The starting design is a nanobody directed at a DnaA-like protein from Pedobacter.

Target sequence: MKPVHIMEMVAEVCGVTTADMQGASRLPDILFAKYITVMILTEDQTADSEIIALFPKHNRIGILYHCRDAFNDLILYNRLFKNWYLESIKRLGDD

Starting nanobody: EVQLVESGGGVVQPGGSLRLSCVASRIPKRSRLTAWYRQTPGNQRDWLATINGMGIAVYADSVKGRFTVSRDNAKNTVYLQMNSLRPEDTALYYCRDIKNNYWGQGTLVTVSS

A model of the two together, with the target as the first chain:
Amino acid sequence: MKPVHIMEMVAEVCGVTTADMQGASRLPDILFAKYITVMILTEDQTADSEIIALFPKHNRIGILYHCRDAFNDLILYNRLFKNWYLESIKRLGDD
Amino acid sequence: EVQLVESGGGVVQPGGSLRLSCVASRIPKRSRLTAWYRQTPGNQRDWLATINGMGIAVYADSVKGRFTVSRDNAKNTVYLQMNSLRPEDTALYYCRDIKNNYWGQGTLVTVSS
């Protein structure tokens, strides 16, 4: 599945739009969708440059490290975040 | 070239257990999303479970509670522990690297009395 299609699937799971994810919004649901997308693409071995290209407002490598750190924290303690991640990887496997 | 090799299949009685292994022939630069599937003749492959590089896994409802996926990153191996096996679990079992859509050749599990 191409990176943009993964982002679209995660947006659907989280109830947000890809436009919001590519914009500057800091609303929690949009941030969660961005963190999940970055982590799925990371573990799907997508090149860092391809991942950065999906987020034109944050075109720097540092955004990837922030998203990965946020994922590592939220996945342990936030039940909604974990449920959205699990649903996302379920859809990716069932595709 | 990346190859996935499943092993551990065999014949087992109902209620028995088996552990399947999925070994990647080349070491990936990062941990992968790895999934298990099974297929019976004339049917599409059924997704069973997916595991990420941190060991977080999700399961199909049909196997939740009976099957467990784990990984050993040092050995580049993903395992499928199957407990409380039923005749309906008889199938060819595959592992998959989701990004690259690489499939193993499969390992046959037969559950019969």

The nanobody sits on a largely helical surface. Its CDR1 and CDR3 meet the target's Glu43, Asp44 and Gln45, with CDR3 also touching Leu92. CDR2 reaches target Glu43, Ile75, Tyr85, Leu86, Ile89 and Lys90, while framework Tyr37 and Trp47 lie near target Gly93. Numbering runs sequentially along each chain, not by an antibody scheme.

Every structure and binding outcome here is computed, not measured. Each step mutates the best nanobody so far, the parent sequence.

Problem: Would one expect R32K+V58A to bind less well than the starting design?

Solution: No, better binding is predicted, and this becomes the parent sequence. In CDR1, Arg32 rests on target Gln45, whereas Lys32 lies against target Glu43, forming a backbone-to-backbone hydrogen bond. In CDR2, Ala58 keeps valine's contacts with target Leu86 and Ile89 but releases Lys90. The binder's Asn52 and Ile56 now pack against target Tyr85, so the smaller side chain may let CDR2 settle closer, though either mutation could be responsible.

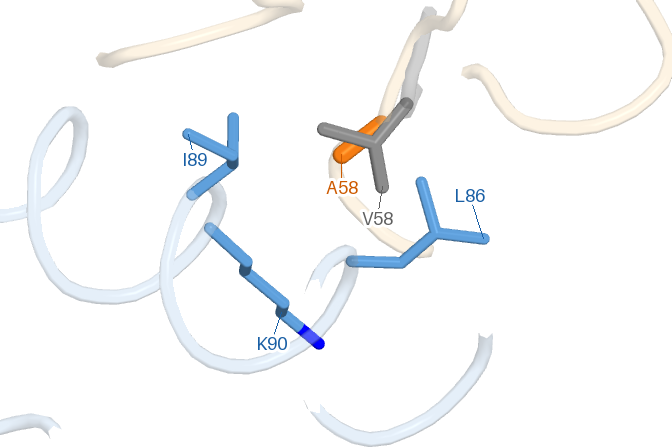
V58A beside target Leu86, Ile89 and Lys90, with the old side chain gray, the new one orange and target residues blue. Each close-up shows one of several predicted models, with close polar atoms joined by dashes; the text goes by what most predictions agree on, which may be fewer bonds.

Problem: Is there any binding benefit from P28Q+L33N?

Solution: None; the pair is predicted to be a serious liability. CDR1 position 28 only grazes target Gln45 either way. Asn33 trades leucine's packing on target Glu43 for a hydrogen bond to Asp44, and the binder's Asn52 loses its bond to Glu43, although its Gly53 and Met54 gain contacts. Losing nonpolar cover or proline's rigidity might explain the drop.

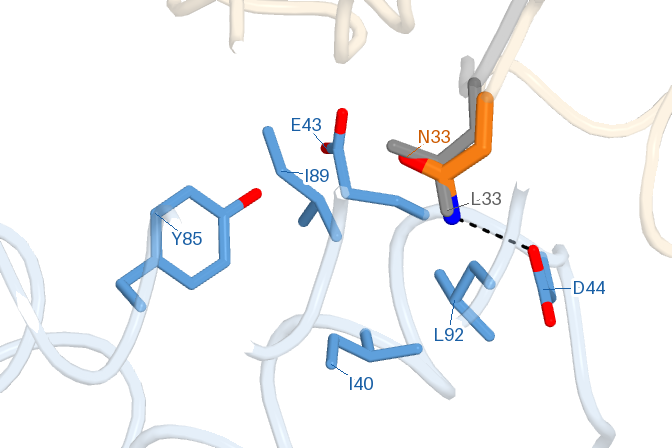
L33N with target Glu43, Asp44 and neighbouring residues.

Problem: After S31G+I56K, does binding go down?

Solution: Yes, sharply in the prediction, which finds no reliable pose. Glycine removes the hydroxyl of Ser31, which hydrogen-bonds to target Asp44. Lysine brings a charge where Ile56 nestles against target Ile75 and Tyr85. Either could be costly.

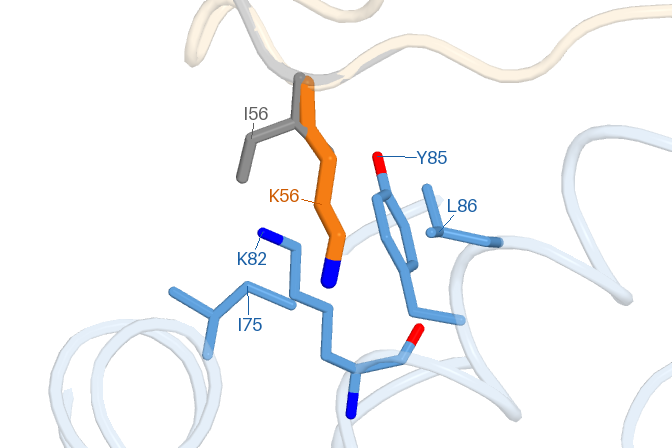
I56K laid onto the earlier pose, near target Ile75, Lys82, Tyr85 and Leu86.

Problem: Does S31L+N52W+A58I compromise binding?

Solution: Yes, predicted binding is severely compromised, and the nanobody cannot be placed with confidence. All three side chains grow. Ser31's bond to target Asp44 and Asn52's bonds to target Glu43 and Tyr85 are at stake, and Ile58 may crowd target Leu86 and Ile89.

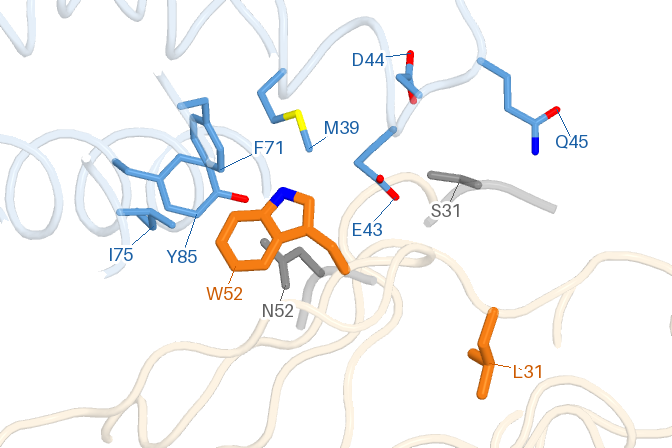
N52W and S31L with target Glu43, Asp44, Tyr85 and neighbours.

Problem: Is weaker binding predicted for Y59T?

Solution: No, comparable binding is predicted, and the parent sequence stays. Tyr59 in CDR2 merely brushes target Lys90, and threonine makes no lasting contact, so the ring seems to contribute little.

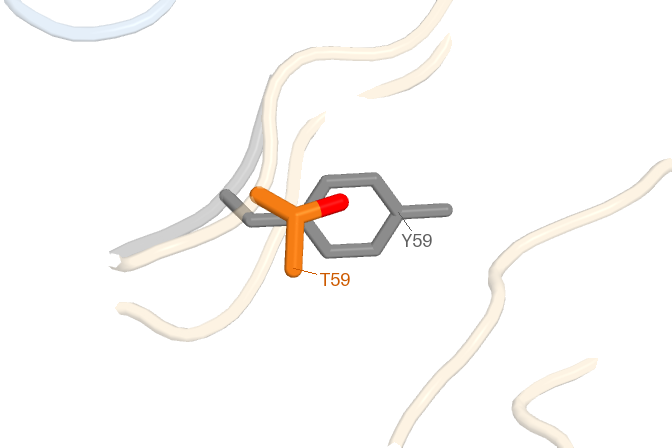
Y59T, with no target residue close enough to draw.

Problem: Does N52D+I98L+N101S bring any benefit?

Solution: Yes, a predicted benefit, and all three are carried forward. Asp52 keeps the hydrogen bond to target Tyr85 but loses the one to Glu43, as an aspartate cannot normally donate one. Target Glu43 instead bonds to the backbone of the binder's Gly53, while the binder's Met54 gains target Phe71 and its Ser31 packs against target Asp44. In CDR3, Leu98 preserves the contact with target Leu92, and position 101 stays uninvolved. No single mutation can take the credit.

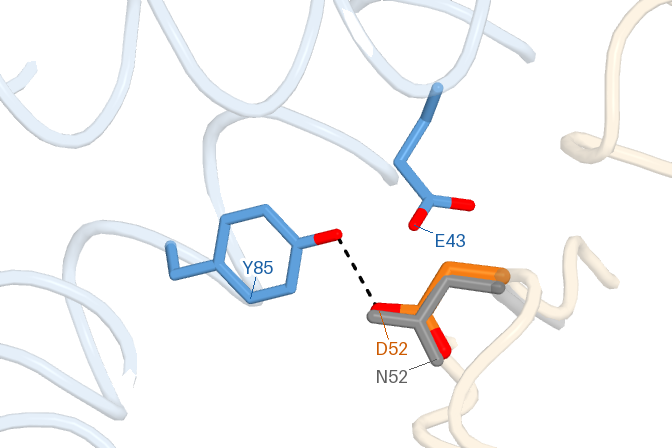
N52D beside target Glu43 and Tyr85.

Problem: Does binding fall after M54F+A57Y?

Solution: Yes, it is predicted to fall steeply. Phe54 extends methionine's contact with target Phe71 to Met39 and Glu43, while position 57 remains at the fringe, near target Leu86. The contacts do not explain the loss, though two rigid rings might strain CDR2.

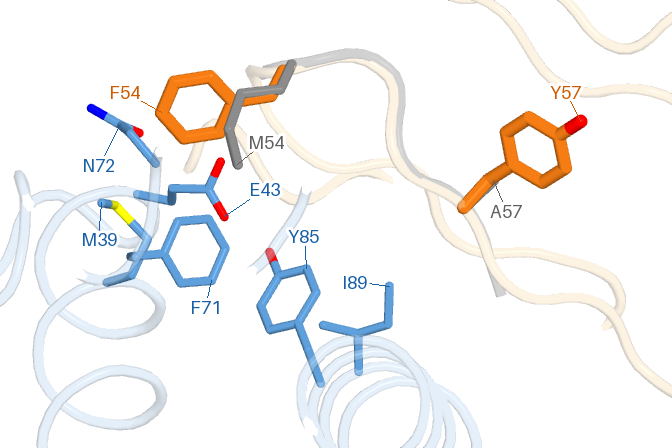
M54F and A57Y with target Met39, Glu43, Phe71 and neighbours.

Problem: Is binding harmed by L33R+A57E+K99R?

Solution: Yes, the modelled binding weakens. Arg33 gains a salt bridge to target Asp44 and a bond to the Ile40 backbone, Arg99 bonds to the target's Asp44 backbone, and Glu57 hardly touches. But the binder's Ser31 loses target Asp44, and its Lys32 loses the backbone bond to target Glu43. The arginines appear to displace a better arrangement.

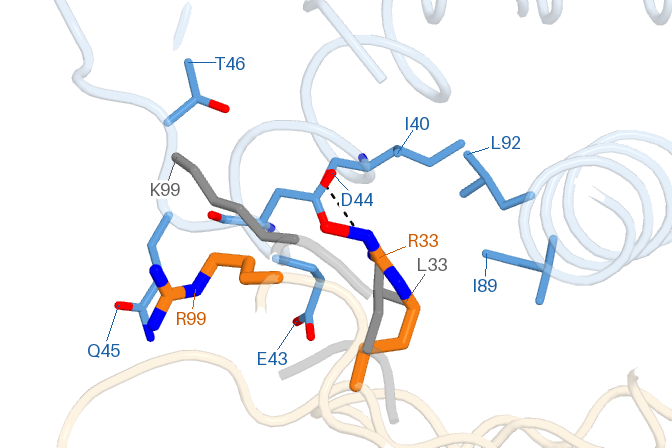
L33R and K99R around target Ile40, Glu43, Asp44 and Gln45.

Problem: Should M54L+L98I+K99R bind less well than the parent sequence?

Solution: No, similar binding is expected, so the parent sequence is kept. Leu54 only skims target Phe71, Ile98 still meets target Leu92, and Arg99 adds a salt bridge and a hydrogen bond to target Asp44. A small loss and a small gain may cancel.

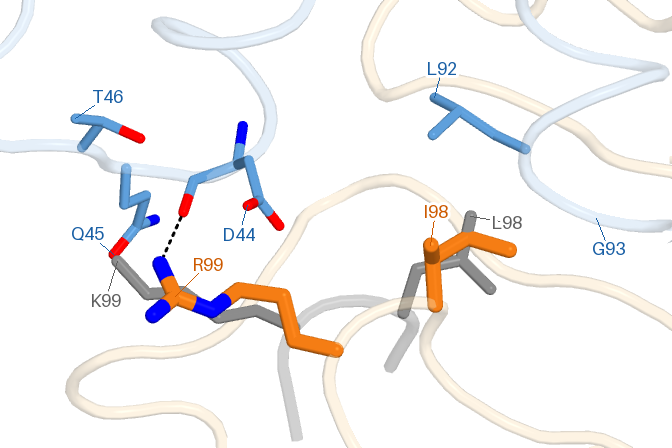
K99R and L98I near target Asp44, Leu92 and Gly93.

Problem: Is anything gained from I56A+A58N?

Solution: No, a heavy loss is predicted, with no dependable pose. Ala56 is probably too short to replace isoleucine against target Ile75 and Tyr85. Asn58 puts a larger, polar group where alanine fits against target Ile89 and Lys90.

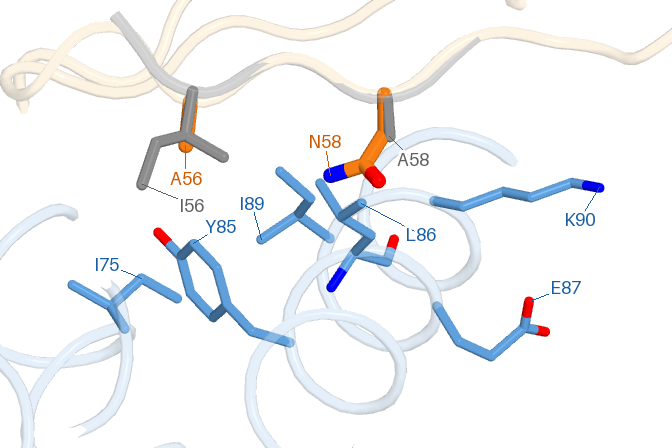
I56A and A58N laid onto the earlier pose, near target Ile75, Tyr85, Ile89 and Lys90.

Problem: With D52F+A57V+Y59A, does binding decline?

Solution: Yes, greatly in the model, which settles on no convincing pose. Phenylalanine cannot keep Asp52's hydrogen bond to target Tyr85. Positions 57 and 59 scarcely touch the target, making 52 the likeliest cause, although effects on loop shape remain possible.

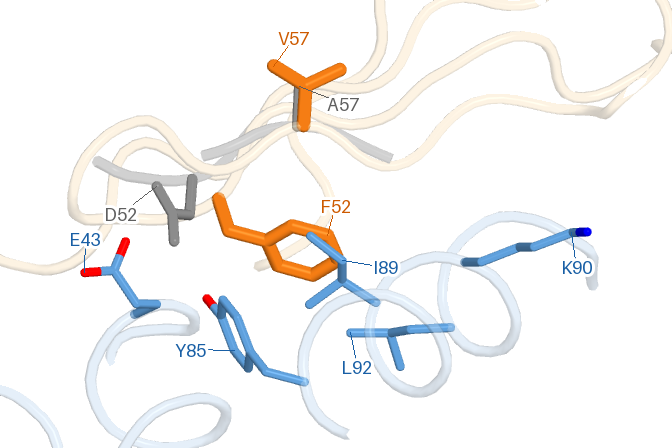
D52F and A57V laid onto the earlier pose, near target Glu43, Tyr85 and Ile89.

Problem: Does A58F alone undermine binding?

Solution: Yes, predicted binding is far weaker, and no trustworthy pose emerges. Ala58 lies directly against target Ile89 and Lys90, apparently leaving no room for a ring. This single mutation suggests that hydrophobicity is not enough here: the side chain must also be small.

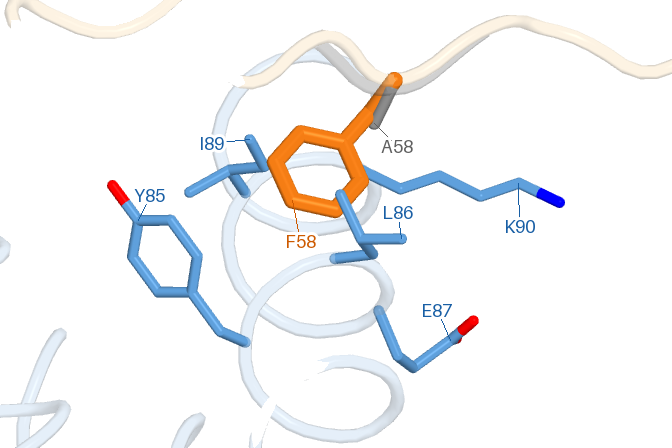
A58F laid onto the earlier pose, against target Leu86, Ile89 and Lys90.

Problem: Would one expect I56K+A57V+A58N to weaken binding?

Solution: Yes, much weaker binding is predicted, again without a reliable pose. Beside the peripheral Val57, a charge and an amide replace the nonpolar groups facing target Ile75, Tyr85 and Ile89. This patch probably offers little to repay stripping water from them.

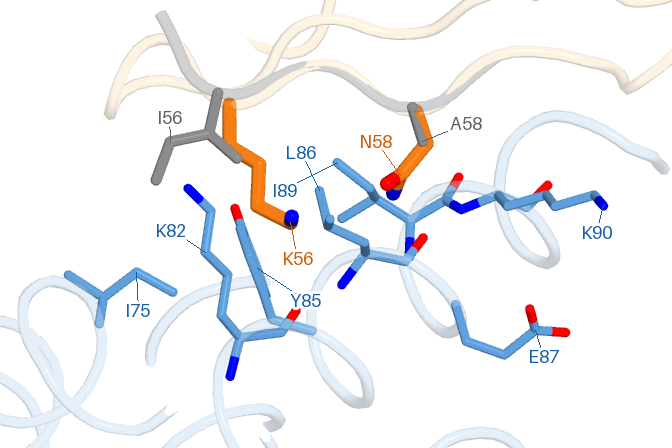
I56K and A58N laid onto the earlier pose, near target Ile75, Tyr85, Ile89 and Lys90.

Problem: Is there any benefit from K29Q?

Solution: Yes, binding is predicted to improve, giving a new parent sequence. Gln29 in CDR1 just grazes target Gln45, as lysine does. Elsewhere, the binder's Lys32, Met54 and Leu98 gain contacts with target Gln45, Glu43 and Gly93, respectively. The effect seems indirect, perhaps from removing one charge in a very basic loop.

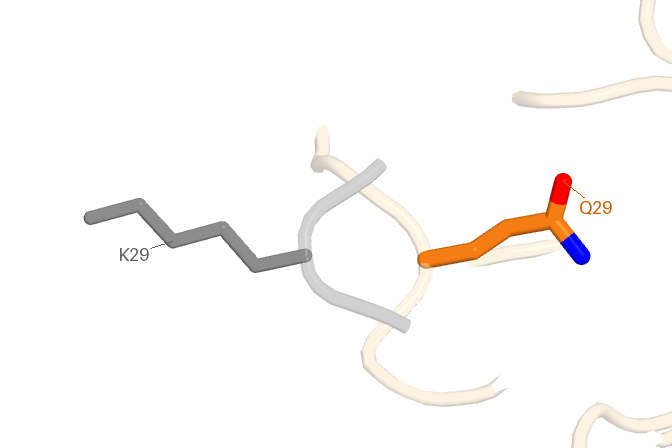
K29Q, with the old binder laid onto the new pose and no target residue close enough to draw.

Problem: After K32H+K99R, does binding drop?

Solution: Yes, the computed binding goes down. His32 keeps lysine's contacts and adds a hydrogen bond to target Gln45, while Arg99 adds a salt bridge to target Asp44. Only the binder's Met54 loses a contact, with target Glu43, so the contacts hardly account for the result.

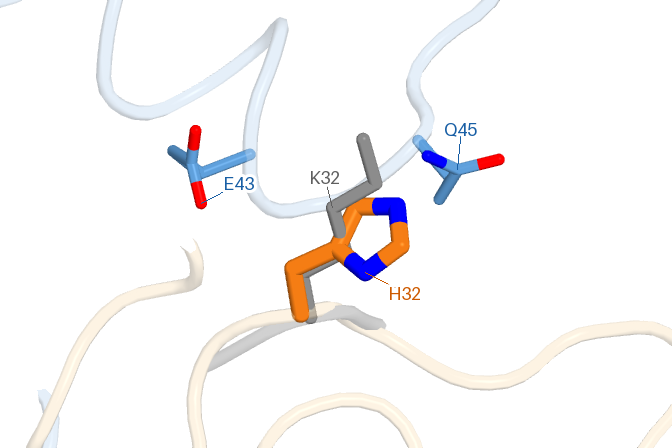
K32H beside target Glu43 and Gln45.

Problem: Is binding compromised by T50K+L98G+K99T?

Solution: Yes, badly, according to the prediction. Lys50 in CDR2 reaches target Ile89 and Thr99 still bonds to target Asp44, but Gly98 all but abandons leucine's packing on target Leu92 and Gly93. The binder's Arg30, Lys32 and Leu33 also lose contacts, suggesting that CDR3 helps hold CDR1 in place.

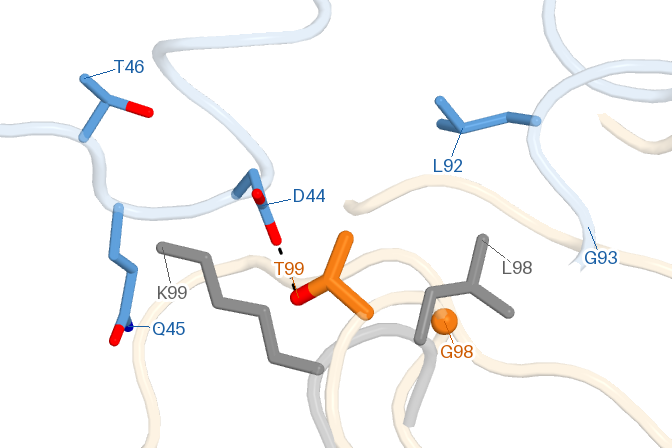
K99T and L98G near target Asp44, Leu92 and Gly93.

Problem: Would S31R be expected to bind less well?

Solution: Yes, weaker binding is predicted. Ser31 hydrogen-bonds and packs against target Asp44, whereas arginine only brushes Glu43 and Gln45, and the binder's Leu33 and Met54 lose contacts too. Despite the nearby acids, a short hydroxyl seems to fit better than a long positive side chain.

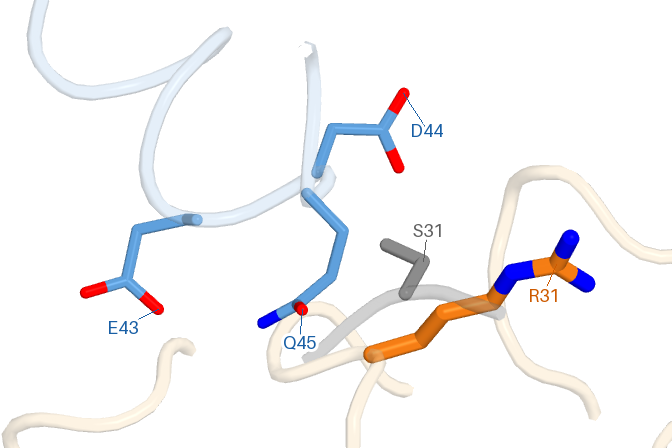
S31R beside target Glu43, Asp44 and Gln45.

Problem: Does S31K+G53N+L98A offer any advantage?

Solution: None; it is a major predicted liability. Lys31 gives up target Asp44 and approaches the like charge of target Arg68. Asn53 touches target Glu43 without glycine's backbone bond, and Ala98 loses target Leu92. CDR1 loosens further, and a new salt bridge from the binder's Asp61 to target Lys90 does not compensate.

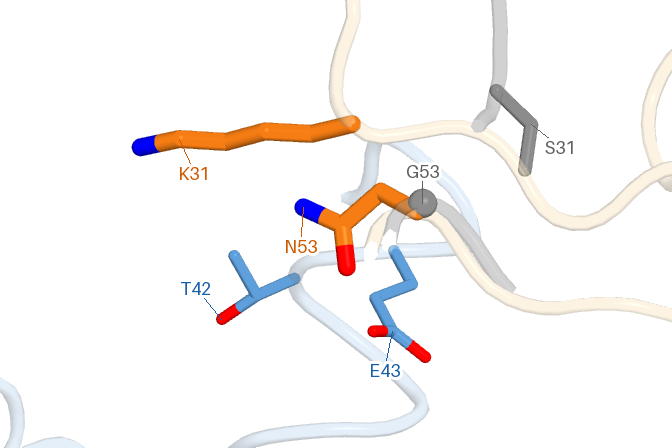
S31K and G53N near target Thr42 and Glu43, with the old binder laid onto the new pose.

The best design overall carries K29Q+R32K+N52D+V58A+I98L+N101S. It is predicted to bind far better than the start, with a confidently modelled interface.

Final nanobody: EVQLVESGGGVVQPGGSLRLSCVASRIPQRSKLTAWYRQTPGNQRDWLATIDGMGIAAYADSVKGRFTVSRDNAKNTVYLQMNSLRPEDTALYYCRDLKNSYWGQGTLVTVSS

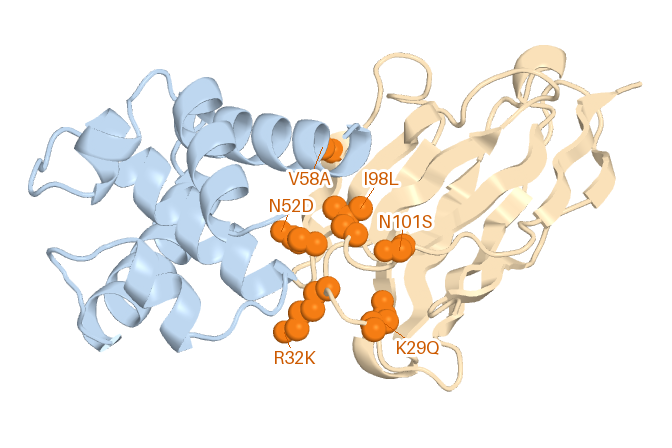
The final complex, with the target pale blue, the binder pale orange and side chains that differ from the start as orange spheres.

What does this target want? Along its Glu43, Asp44 and Gln45, the predictions favor a short hydrogen-bonding Ser31, nonpolar Leu33, lysines at 32 and 99, and backbone bonds from the binder's Arg30, Lys32 and Gly53. Neutral glutamine is preferred to lysine at binder position 29.

On the target's more hydrophobic face, they favor a compact polar Asp52 bonding to target Tyr85, flexible Met54 on target Phe71, Ile56 on target Ile75 and Tyr85, small Ala58 against target Ile89, and leucine or isoleucine at 98 on target Leu92. Framework Tyr37 and Trp47, never mutated, complete the interface.

The predictions disfavor bulk at binder position 58 and arginine at 31, each tested alone. From combined mutations, they also argue against rings at 52, charge or shortening at 56, shortening at 98, and adding salt bridges at the expense of existing packing and backbone bonds.